Antibody mutations at the surface of a DsrE/DsrF family protein

The target is an Alcaligenes protein of the DsrE/DsrF family, which is associated with intracellular sulfur oxidation.

Target sequence: MSTRVLLHAPTPDALERARSNARNLLKDIPDAQIRIIVNAQAVKTCIQGAEDECDTYTYLCPNTLRNQALQAPERFQTLGQGAITALVQLQAENWLYIRA

Starting antibody Fv: VH: QVQLVESGGGVVRPGRSLRLSCAASGFTLKWKDANWVRQAPGKGLEWVAYISFNGRVKYYRDSVKGRFTISRDDSKNTLYLQMNSLRTEDTAVYYCARQGPPPVDPEGGNNLRIVWGLGTTVTVSS VL: DIVMTQSPLSLSVTPGEPASISCRSSQSVYKFLGNELLDWYLQKPGHSPQLLIYLASNRASGVPDRFSGSGSGTEYTLKISRVEAEDVGVYYCMQDDDFLLTFGQGTKLEIK

Modelled complex:
């Protein structure tokens, strides 16, 4: 089973660290499966910022998008549930949790 | 309507080259990962190559590594497979396939499913 | 590397009778938000593969309800409750482990 890692980014600073951590982890473990989970204040920063190669495995909290009337670009995924619920489910599914 | 159409197949001798194209319509290939999959006559499906949405990550099955190159041109909505130093064992129908990201919702409208092309036949024989 | 093993490799079925195809993965099939990333395809003679079941148990659009998928972990099953003539072809399970697609060997279904 390949290494499965969640990088949780609830703040703009955490988002920047999560992207750097993801890139570094992939250099060390090229077959690692990484998901960046973005909620709270990081959502707006994420969708309004420049494109990043990590965007294809970045998942946005739908509650934040709805509450702030934001629309996510196509390159992101939107979770079907709130980010905290998704994080709980994923940890039960053997994903390693890291708060960035 | 989402559709993938391959072209560029043909009959060639061993050692020659072919370039396959896969034209996407009904969706933008940008932001989608893509694959080539092949099927030799009378055999099963075999993954060949992968390219990420931005073209930075590419993977190849070992038997084609160094000989085949996957690429994309998002401005033409097209995926390519450059096949060099072709061998008889490369004879197959080649399919392109769009790969959606892991799904968050299994019901209605999800982009999980792999969209397959129609296939193009490559025959390598002397 | 992940190996997907199908059983049986060939079936000959009397019309109206059930059929069952198993798929075993050498490693647990990857799970994401409650969904196991295992699909079933049917390739009818002379055609490209067509999605039949996705996420282990969900029928694709237009697939009759006589088809069902089940399983978890390393063991998955496709069942046809009543085989019809149009069901002939080769059935493949497929695992999507992020970047790589891994197929089973295929199960050929014929009408007796």
């Amino acid at each position: 089973m390949s290494t499965r890692v969640l990088l949780h980014a609830p703040t703009p600073d955490a988002l920047e660290r999560a992207r750097s951590n993801a890139r570094n982890l992939l250099k060390d473990i090229p077959d690692a499966q990484i998901r960046i989970i973005v909620n709270a204040q990081a959502v707006k920063t994420c969708i309004q910022g420049a494109e990043d190669e990590c965007d294809t495995y970045t998942y946005l909290c739908p509650n934040t998008l709805r509450n702030q009337a934001l629309q996510a670009p196509e390159r992101f995924q939107t979770l079907g549930q709130g980010a905290i619920t998704a994080l709980v489910q994923l940890q039960a599914e053997n994903w390693l949790y890291i708060r960035a | 309507q989402v559709q993938l159409v391959e072209s560029g197949g043909g009959v060639v001798r061993p050692g020659r080259s072919l370039r396959l194209s896969c034209a996407a319509s009904g969706f933008t290939l940008k932001w989608k990962d893509a694959n080539w999959v092949r099927q030799a006559p009378g055999k099963g499906l075999e993954w060949v190559a992968y390219i990420s949405f931005n073209g930075r990550v590419k993977y190849y099955r070992d038997s084609v590594k160094g000989r085949f190159t996957i690429s994309r041109d998002d401005s033409k909505n097209t995926l390519y497979l450059q096949m060099n130093s072709l061998r008889t064992e490369d004879t197959a129908v080649y399919y392109c396939a769009r790969q959606g990201p892991p799904p968050v919702d299994p019901e209605g409208g999800n982009n999980l499913r792999i969209v397959w092309g129609l296939g193009t036949t490559v025959t390598v024989s002397s | 590397d992940i190996v997907m093993t199908q059983s049986p490799l060939s079936l000959s079925v009397t019309p109206g009778e059930p059929a069952s195809i198993s798929c075993r993965s050498s490693q647990s099939v990857y799970k994401f938000l409650g969904n196991e990333l295992l699909d079933w395809y049917l390739q009818k003679p002379g055609h490209s593969p067509q999605l039949l079941i996705y996420l282990a148990s969900n029928r694709a659009s237009g697939v009759p309800d006589r088809f069902s998928g089940s399983g978890s972990g390393t063991e998955y099953t496709l069942k046809i409750s009543r085989v019809e003539a149009e069901d002939v072809g080769v059935y493949y399970c497929m695992q999507d482990d992020d970047f790589l697609l891994t197929f089973g060997q295929g199960t050929k279904l014929e009408i007796k």

The site combines a hydrophobic patch (Tyr59, Ala86, Leu90, Trp95), bordered by Arg4, Arg35 and Glu93, with an acidic loop at Glu51 to Glu53. The antibody's CDR-L1 starts on the patch, and CDR-H1 and CDR-H2 on the loop. Heavy- and light-chain residues carry the prefixes H: and L:, target residues have none, and numbering is sequential along each chain. All structures and outcomes here are computed, and none has been measured. Each candidate is made from, and compared with, the working design, the best so far.

What follows from H:Trp31→Phe/H:Ala34→Met/L:Asp98→Glu? In CDR-H1, the tryptophan rests on Glu51 and Arg75, while the alanine has no stable contact. The CDR-L3 aspartate touches Gln33 and forms a salt bridge with Arg35.

Prediction: Little changes, and the working design stays. H:Phe31 lies along Glu51 to Glu53, its backbone hydrogen-bonding to Thr56. L:Glu98 keeps the Arg35 bridge, though L:Asp97 loses its own to Arg4. Conserving the aromatic and acidic character probably makes this an even trade.

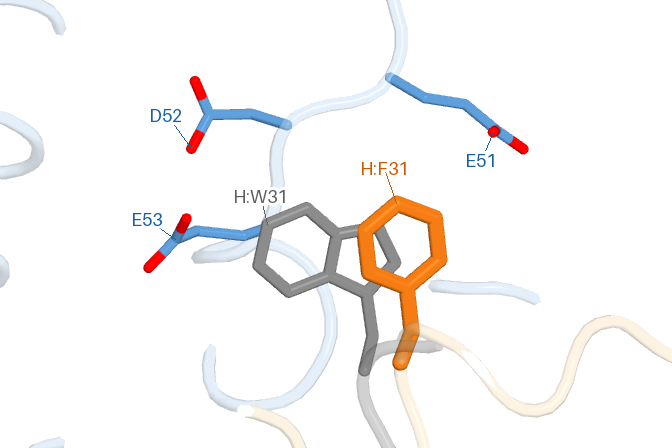
H:Trp31→Phe near Glu51, Asp52 and Glu53, with the old binder overlaid on the new pose, the old side chain gray, the new one orange and target residues blue. In every panel, a dashed line is a polar contact in that particular model; the description keeps to bonds found in a majority of the models.

How does H:Trp31→Phe/H:Phe53→Leu/H:Arg56→Ala fare? Besides the tryptophan, this replaces a CDR-H2 ring lying against Glu53 and Thr56, and an arginine paired with Glu53.

Prediction: Binding is expected to stay similar, so nothing is kept. H:Phe31 again follows the acidic loop, H:Leu53 meets Thr56 and Tyr57, and H:Ala56 makes no lasting contact. The Glu53 salt bridge seems dispensable or compensated.

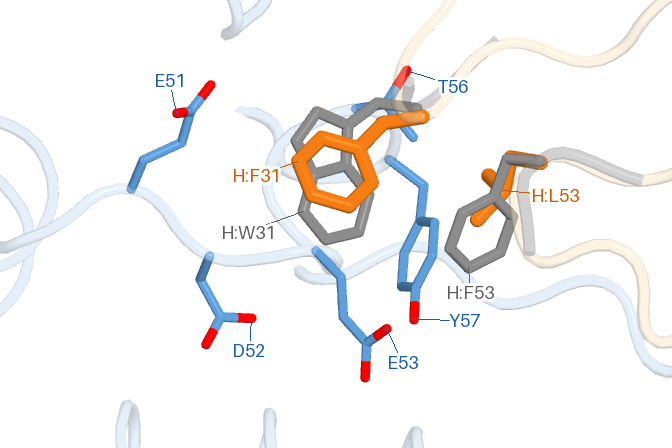
H:Trp31→Phe/H:Phe53→Leu near Glu51 to Glu53, Thr56 and Tyr57, with the old binder overlaid on the new pose.

What about L:Tyr30→Pro/L:Phe32→Tyr in CDR-L1? The original tyrosine contacts Arg4 and Trp95, and the phenylalanine sits among Arg35, Tyr59, Leu90 and Trp95.

Prediction: A large predicted loss rules this candidate out. No reliable bound arrangement emerges. Proline may distort the loop, or the added hydroxyl may be costly to bury in the hydrophobic patch.

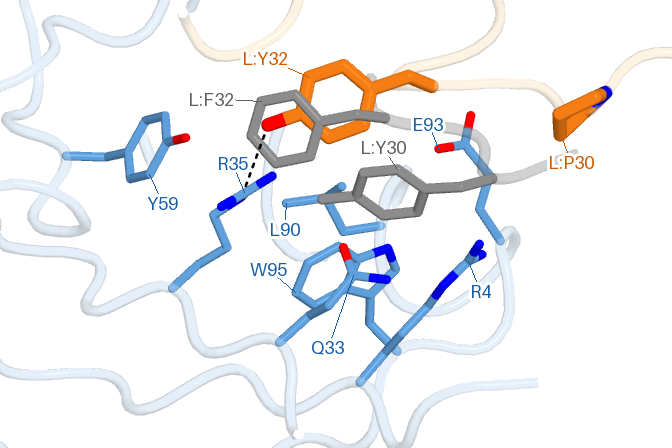
L:Tyr30→Pro/L:Phe32→Tyr with Arg4, Arg35, Tyr59, Leu90 and Trp95.

What does H:Pro101→Asn/H:Pro106→Ser/L:Asp98→Asn do? In CDR-H3, H:Pro101 grazes Gln77 and H:Pro106 has no regular partner. The aspartate meets Gln33 and Arg35.

Prediction: The result is level, and the working design stands. H:Asn101 hydrogen-bonds to the Thr56 backbone, while uncharged L:Asn98 only brushes Gln33 and Arg35. The new bond may offset the lost salt bridge, or both may matter little.

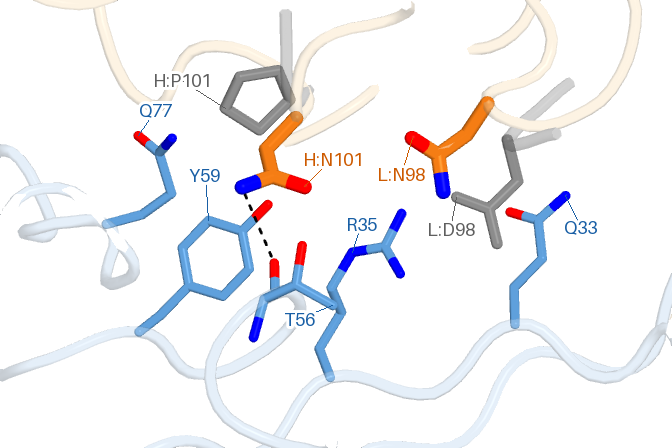
H:Pro101→Asn/L:Asp98→Asn with Gln33, Arg35, Thr56 and Gln77.

And H:Pro101→Asn/H:Pro103→Asn? The first proline lightly touches Gln77, and the second has no persistent contact.

Prediction: Modelled binding holds steady, and neither is adopted. H:Asn101 bonds to the Thr56 backbone and leans on Gln77, but the L:Asp97 bridge to Arg4 disappears. The hydrogen bond may do little more than replace one to water.

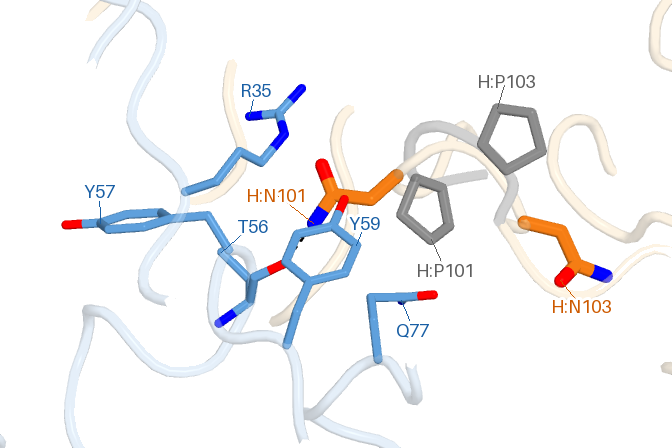
H:Pro101→Asn/H:Pro103→Asn with Thr56, Tyr57, Tyr59 and Gln77.

What happens with H:Trp31→Phe/L:Asp98→Glu alone? The tryptophan's partners are Glu51 and Arg75, and the aspartate's are Gln33 and Arg35.

Prediction: There is no appreciable change, and the pair is set aside. H:Phe31 contacts Asp52, Glu53 and Thr56, and L:Glu98 pairs with Arg35. L:Leu33 reaches Gln89 as L:Asp97 releases Arg4. Comparison with the first candidate suggests that H:Met34 adds little.

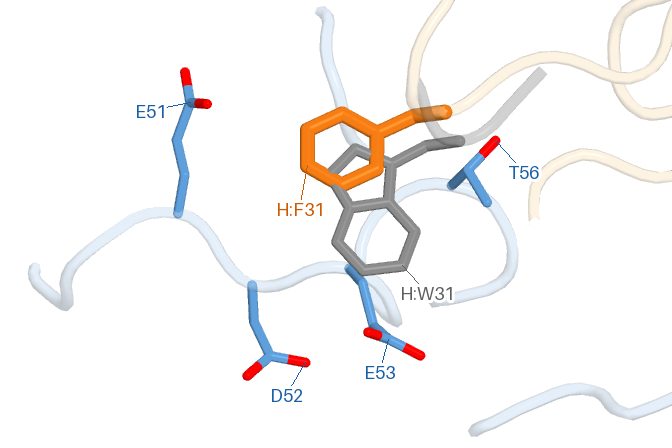
H:Trp31→Phe near Glu51 to Glu53 and Thr56, with the old binder superposed on the new pose.

Does H:Lys32→Thr/L:Lys31→Arg make a difference? The CDR-H1 lysine has no settled contact, and the CDR-L1 lysine lies against Glu93.

Prediction: Computed binding is much the same, so both lysines stay. H:Thr32 finds no partner. L:Arg31 forms a salt bridge with Glu93 while the one between L:Asp97 and Arg4 is lost, and these effects may cancel.

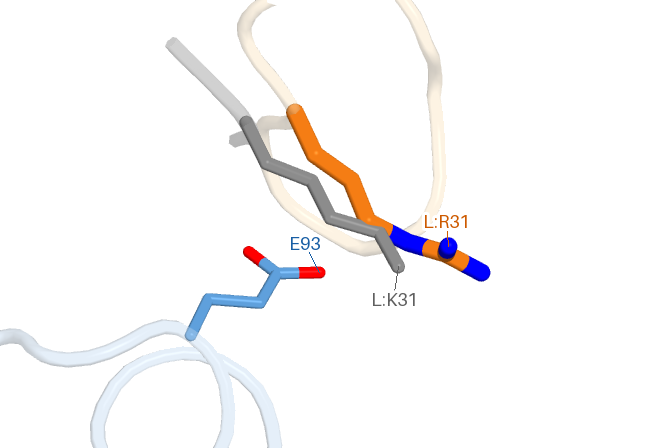
L:Lys31→Arg beside Glu93.

What comes of H:Asn110→Glu/H:Leu112→Gln? Neither original CDR-H3 residue consistently touches the target.

Prediction: The candidate ties with the working design and is not retained. H:Pro102 now meets Arg35, but the new side chains remain unengaged, which may explain their lack of effect.

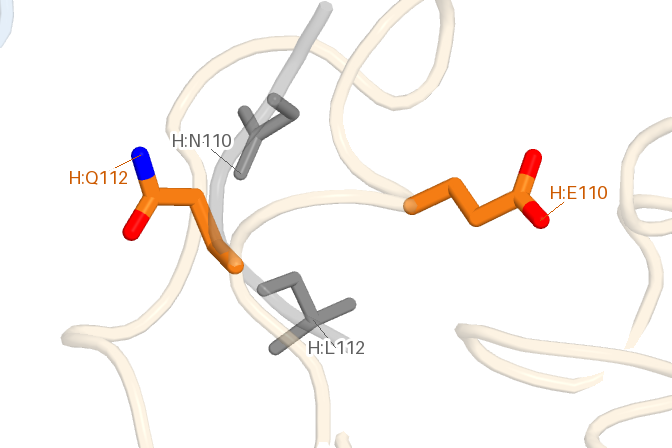
H:Asn110→Glu/H:Leu112→Gln, with the old binder overlaid on the new pose and no target residue near enough to draw.

How does H:Pro101→Leu/L:Tyr30→Leu/L:Leu33→Asp compare? The proline skims Gln77, and the tyrosine touches Arg4 and Trp95. L:Leu33 rests on Ala86 and Leu90, with a backbone hydrogen bond to Glu93.

Prediction: It is predicted to weaken binding greatly and is dropped. The complex is too uncertain to assign contacts. A plausible cause is aspartate's charge facing a nonpolar surface near acidic Glu93, although the other mutations could contribute.

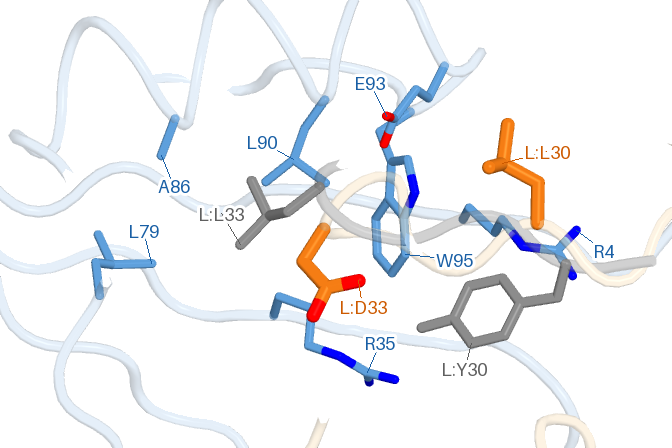
L:Tyr30→Leu/L:Leu33→Asp near Arg4, Ala86, Leu90, Glu93 and Trp95, with the candidate placed on the earlier design's pose.

What is the effect of H:Pro101→Tyr/H:Pro103→Ser? Between them, these prolines offer only a glancing touch on Gln77.

Prediction: A predicted gain makes this the working design. H:Tyr101 fits against Arg35, Thr56, Tyr57 and Gln77, and H:Ser103 brushes Gln77 and Thr78, while H:Val104 leaves Tyr59. The ring may fill unused space, or removing prolines may let the loop settle differently. Neither mutation can be credited alone.

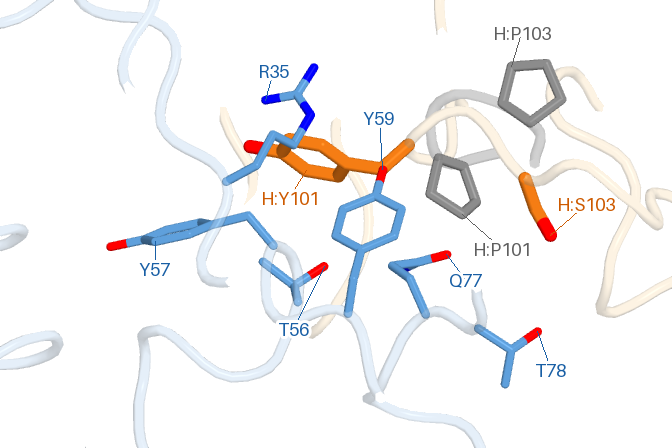
H:Pro101→Tyr/H:Pro103→Ser with Arg35, Thr56, Tyr57, Gln77 and Thr78.

Where does L:Tyr30→Arg/L:Asp98→Ser lead? In the new working design, the tyrosine touches Arg4, while the aspartate hydrogen-bonds to Ser2 and pairs with Arg4.

Prediction: No clear shift appears, and nothing carries forward. L:Arg30 puts a positive charge near Arg4, and L:Ser98 hydrogen-bonds to Gln33. These contacts do not readily explain why like charges and a lost salt bridge are tolerated.

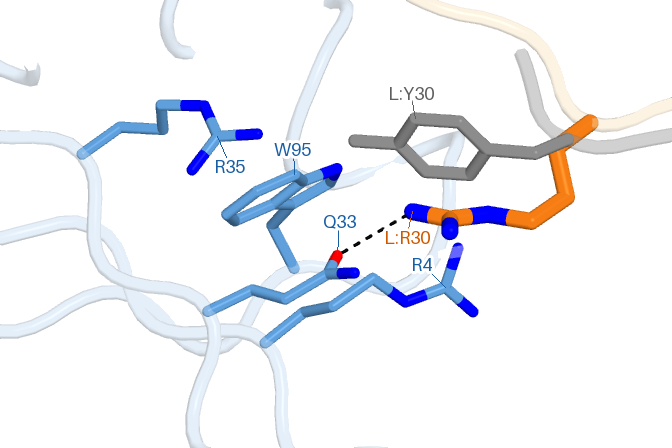
L:Tyr30→Arg with Arg4, Gln33, Arg35 and Trp95.

What if the mutations are L:Tyr30→Leu/L:Asp98→Asn? Again both old residues contact Arg4, and the aspartate also reaches Ser2.

Prediction: Expected binding is about equal, leaving the working design in place. L:Leu30 has no stable contact, and L:Asn98 lies against Gln33 and hydrogen-bonds to it. Both original side chains appear dispensable here, which points toward L:Phe32 and L:Leu33 in the earlier losses.

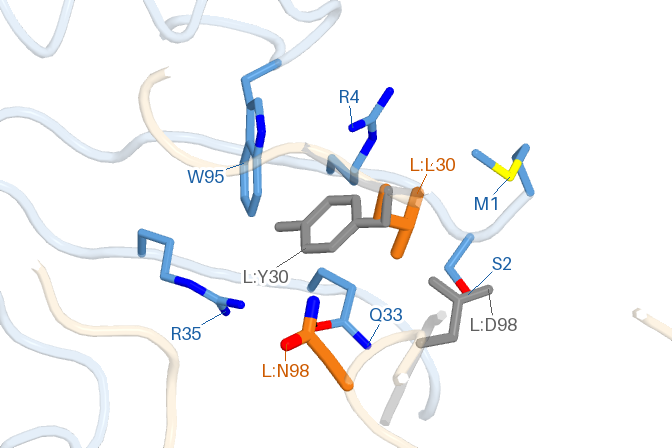
L:Tyr30→Leu/L:Asp98→Asn with Ser2, Arg4, Gln33, Arg35 and Trp95.

How does the design respond to H:Tyr101→Pro/L:Asp98→Glu? This removes the ring against Arg35, Thr56, Tyr57 and Gln77, and lengthens the acid that meets Ser2 and Arg4.

Prediction: The outcome is neutral, and H:Tyr101 and L:Asp98 stay. H:Pro101 contacts Tyr57 and Gln77, L:Glu98 touches Gln33 and bridges to Arg35, and the L:Asp97 backbone bonds to Gln33. Either the light-chain contacts compensate, or the tyrosine matters less than its packing suggests.

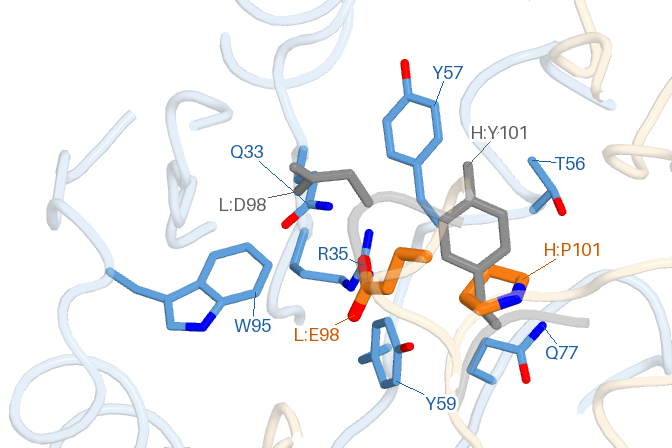
H:Tyr101→Pro/L:Asp98→Glu with Gln33, Arg35, Thr56, Tyr57 and Gln77.

What does H:Val104→Thr/H:Gly108→Gln/H:Leu112→Lys do to CDR-H3? The valine just reaches Thr78 and Gly80, and the others have no lasting contacts.

Prediction: The set is predicted to strengthen binding and joins the working design. All three hydrogen-bond to target backbone: H:Thr104 at Gly80, H:Gln108 at Phe76 and Thr78, and H:Lys112 at Glu74 and Phe76. The lysine also forms a salt bridge with Glu74 and bonds to Gln77. Polar side chains probably suit this loop's exposed peptide groups, though their individual shares are unknown.

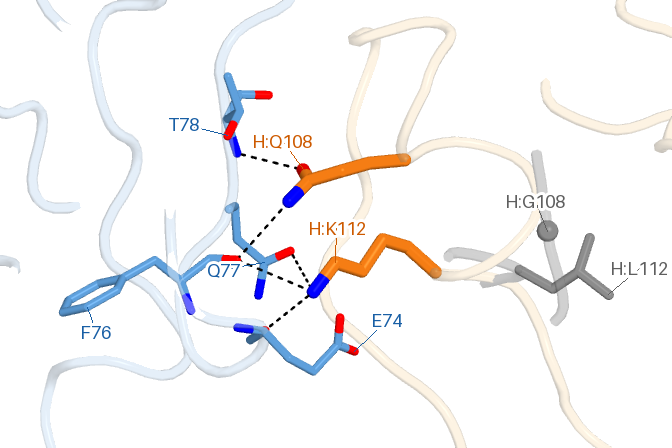
H:Gly108→Gln/H:Leu112→Lys with Glu74, Phe76, Gln77 and Thr78.

What about H:Asp105→Asn/L:Phe32→Leu/L:Leu33→Asn? The aspartate rests on Thr78, while the light-chain pair covers Tyr59, Ala86, Leu90 and Trp95.

Prediction: The predicted loss is large, and the candidate is discarded. No dependable placement on the target is found. Shrinking the ring and making its neighbour polar probably undermines the hydrophobic packing, but this candidate does not separate the mutations.

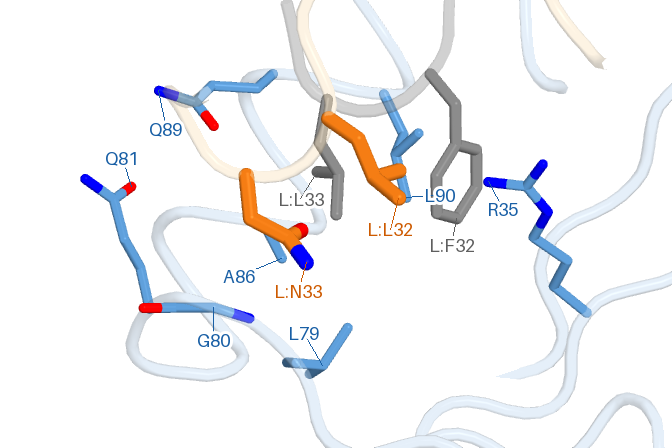
L:Phe32→Leu/L:Leu33→Asn with Arg35, Leu79, Ala86, Gln89 and Leu90.

How does H:Pro102→Arg/H:Ser103→Asn turn out? The proline's backbone hydrogen-bonds to Tyr59, and the serine now bonds to the Thr78 backbone.

Prediction: Binding is predicted to weaken sharply, so neither is kept. The H:Arg102 backbone bonds to Gln77 instead, which H:Asn103 scarcely reaches. H:Tyr101 leaves Thr56 and Tyr57, and H:Thr104 loses Gly80. CDR-H3 seems to shift, at a cost that new links from H:Tyr59 to Asp31 and from L:Asp98 to Arg35 do not repay.

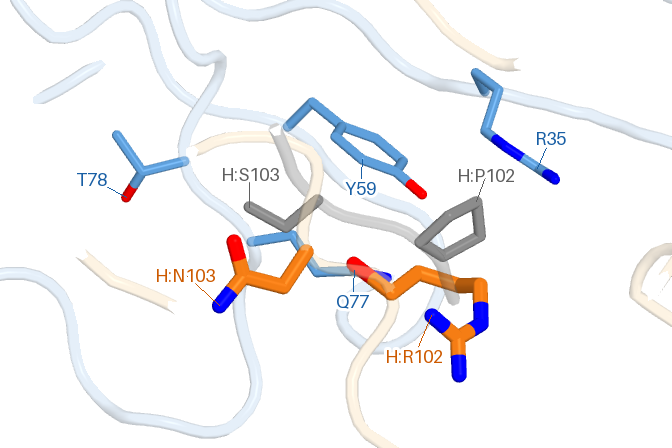
H:Pro102→Arg/H:Ser103→Asn with Arg35, Tyr59, Gln77 and Thr78.

What results from H:Phe53→Tyr/H:Asp105→Asn/L:Lys31→Ile? The phenylalanine now lies on Tyr57, the aspartate contacts Thr78, and the lysine grazes Glu93.

Prediction: This brings a predicted gain and becomes the working design. H:Tyr53 nestles against Leu26, Glu53 and Tyr57, hydrogen-bonding to Glu53 and Tyr57. H:Asn105 bonds to Thr78 and touches Gly80, while L:Ile31 remains marginal. The new bonds plausibly outweigh losing the H:Trp31 backbone bond to Thr56 and the H:Lys112 packing against Gln77. With H:Asn105 tolerated here, its earlier failure more likely stems from the accompanying CDR-L1 mutations.

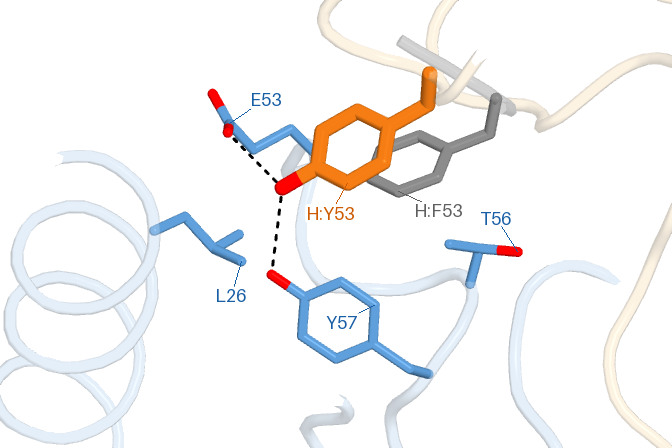
H:Phe53→Tyr with Leu26, Glu53, Thr56 and Tyr57.

The best design overall carries H:Phe53→Tyr/H:Pro101→Tyr/H:Pro103→Ser/H:Val104→Thr/H:Asp105→Asn/H:Gly108→Gln/H:Leu112→Lys/L:Lys31→Ile. It shows a large predicted gain over the start, with moderate confidence in the modelled interface.

Final sequence: VH: QVQLVESGGGVVRPGRSLRLSCAASGFTLKWKDANWVRQAPGKGLEWVAYISYNGRVKYYRDSVKGRFTISRDDSKNTLYLQMNSLRTEDTAVYYCARQGYPSTNPEQGNNKRIVWGLGTTVTVSS VL: DIVMTQSPLSLSVTPGEPASISCRSSQSVYIFLGNELLDWYLQKPGHSPQLLIYLASNRASGVPDRFSGSGSGTEYTLKISRVEAEDVGVYYCMQDDDFLLTFGQGTKLEIK

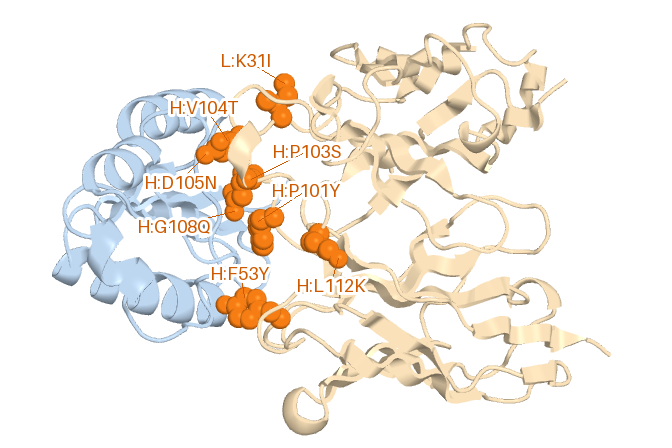
The whole final complex, with the target pale blue, the binder pale orange and side chains that differ from the start as orange spheres.

Against this target, the predictions favor a hydrophobic anchor in CDR-L1: L:Phe32 among Arg35, Tyr59, Leu90 and Trp95, and L:Leu33 on Ala86, Gln89 and Leu90, with the loop's backbone bonded to Glu93. In CDR-H3 they favor keeping H:Pro102 and lining the target's Phe76 to Gly80 loop with hydrogen-bonding side chains, namely H:Ser103, H:Thr104, H:Asn105 and H:Gln108, with H:Lys112 nearby. H:Tyr53 offers both a ring and a hydroxyl near Glu53 and Tyr57. H:Tyr101 packs broadly, although proline does about as well alongside L:Glu98. These gains come in groups, so the support is for combinations.

The predictions are more permissive at H:31, L:30, L:31 and L:98, and show no clear benefit from rearranging salt bridges around Arg4, Arg35 and Glu93. They argue against replacing H:Pro102 and H:Ser103 together with larger polar residues, and against shrinking the CDR-L1 anchor or making it polar: every candidate that alters L:Phe32 or L:Leu33 suffers a large predicted loss.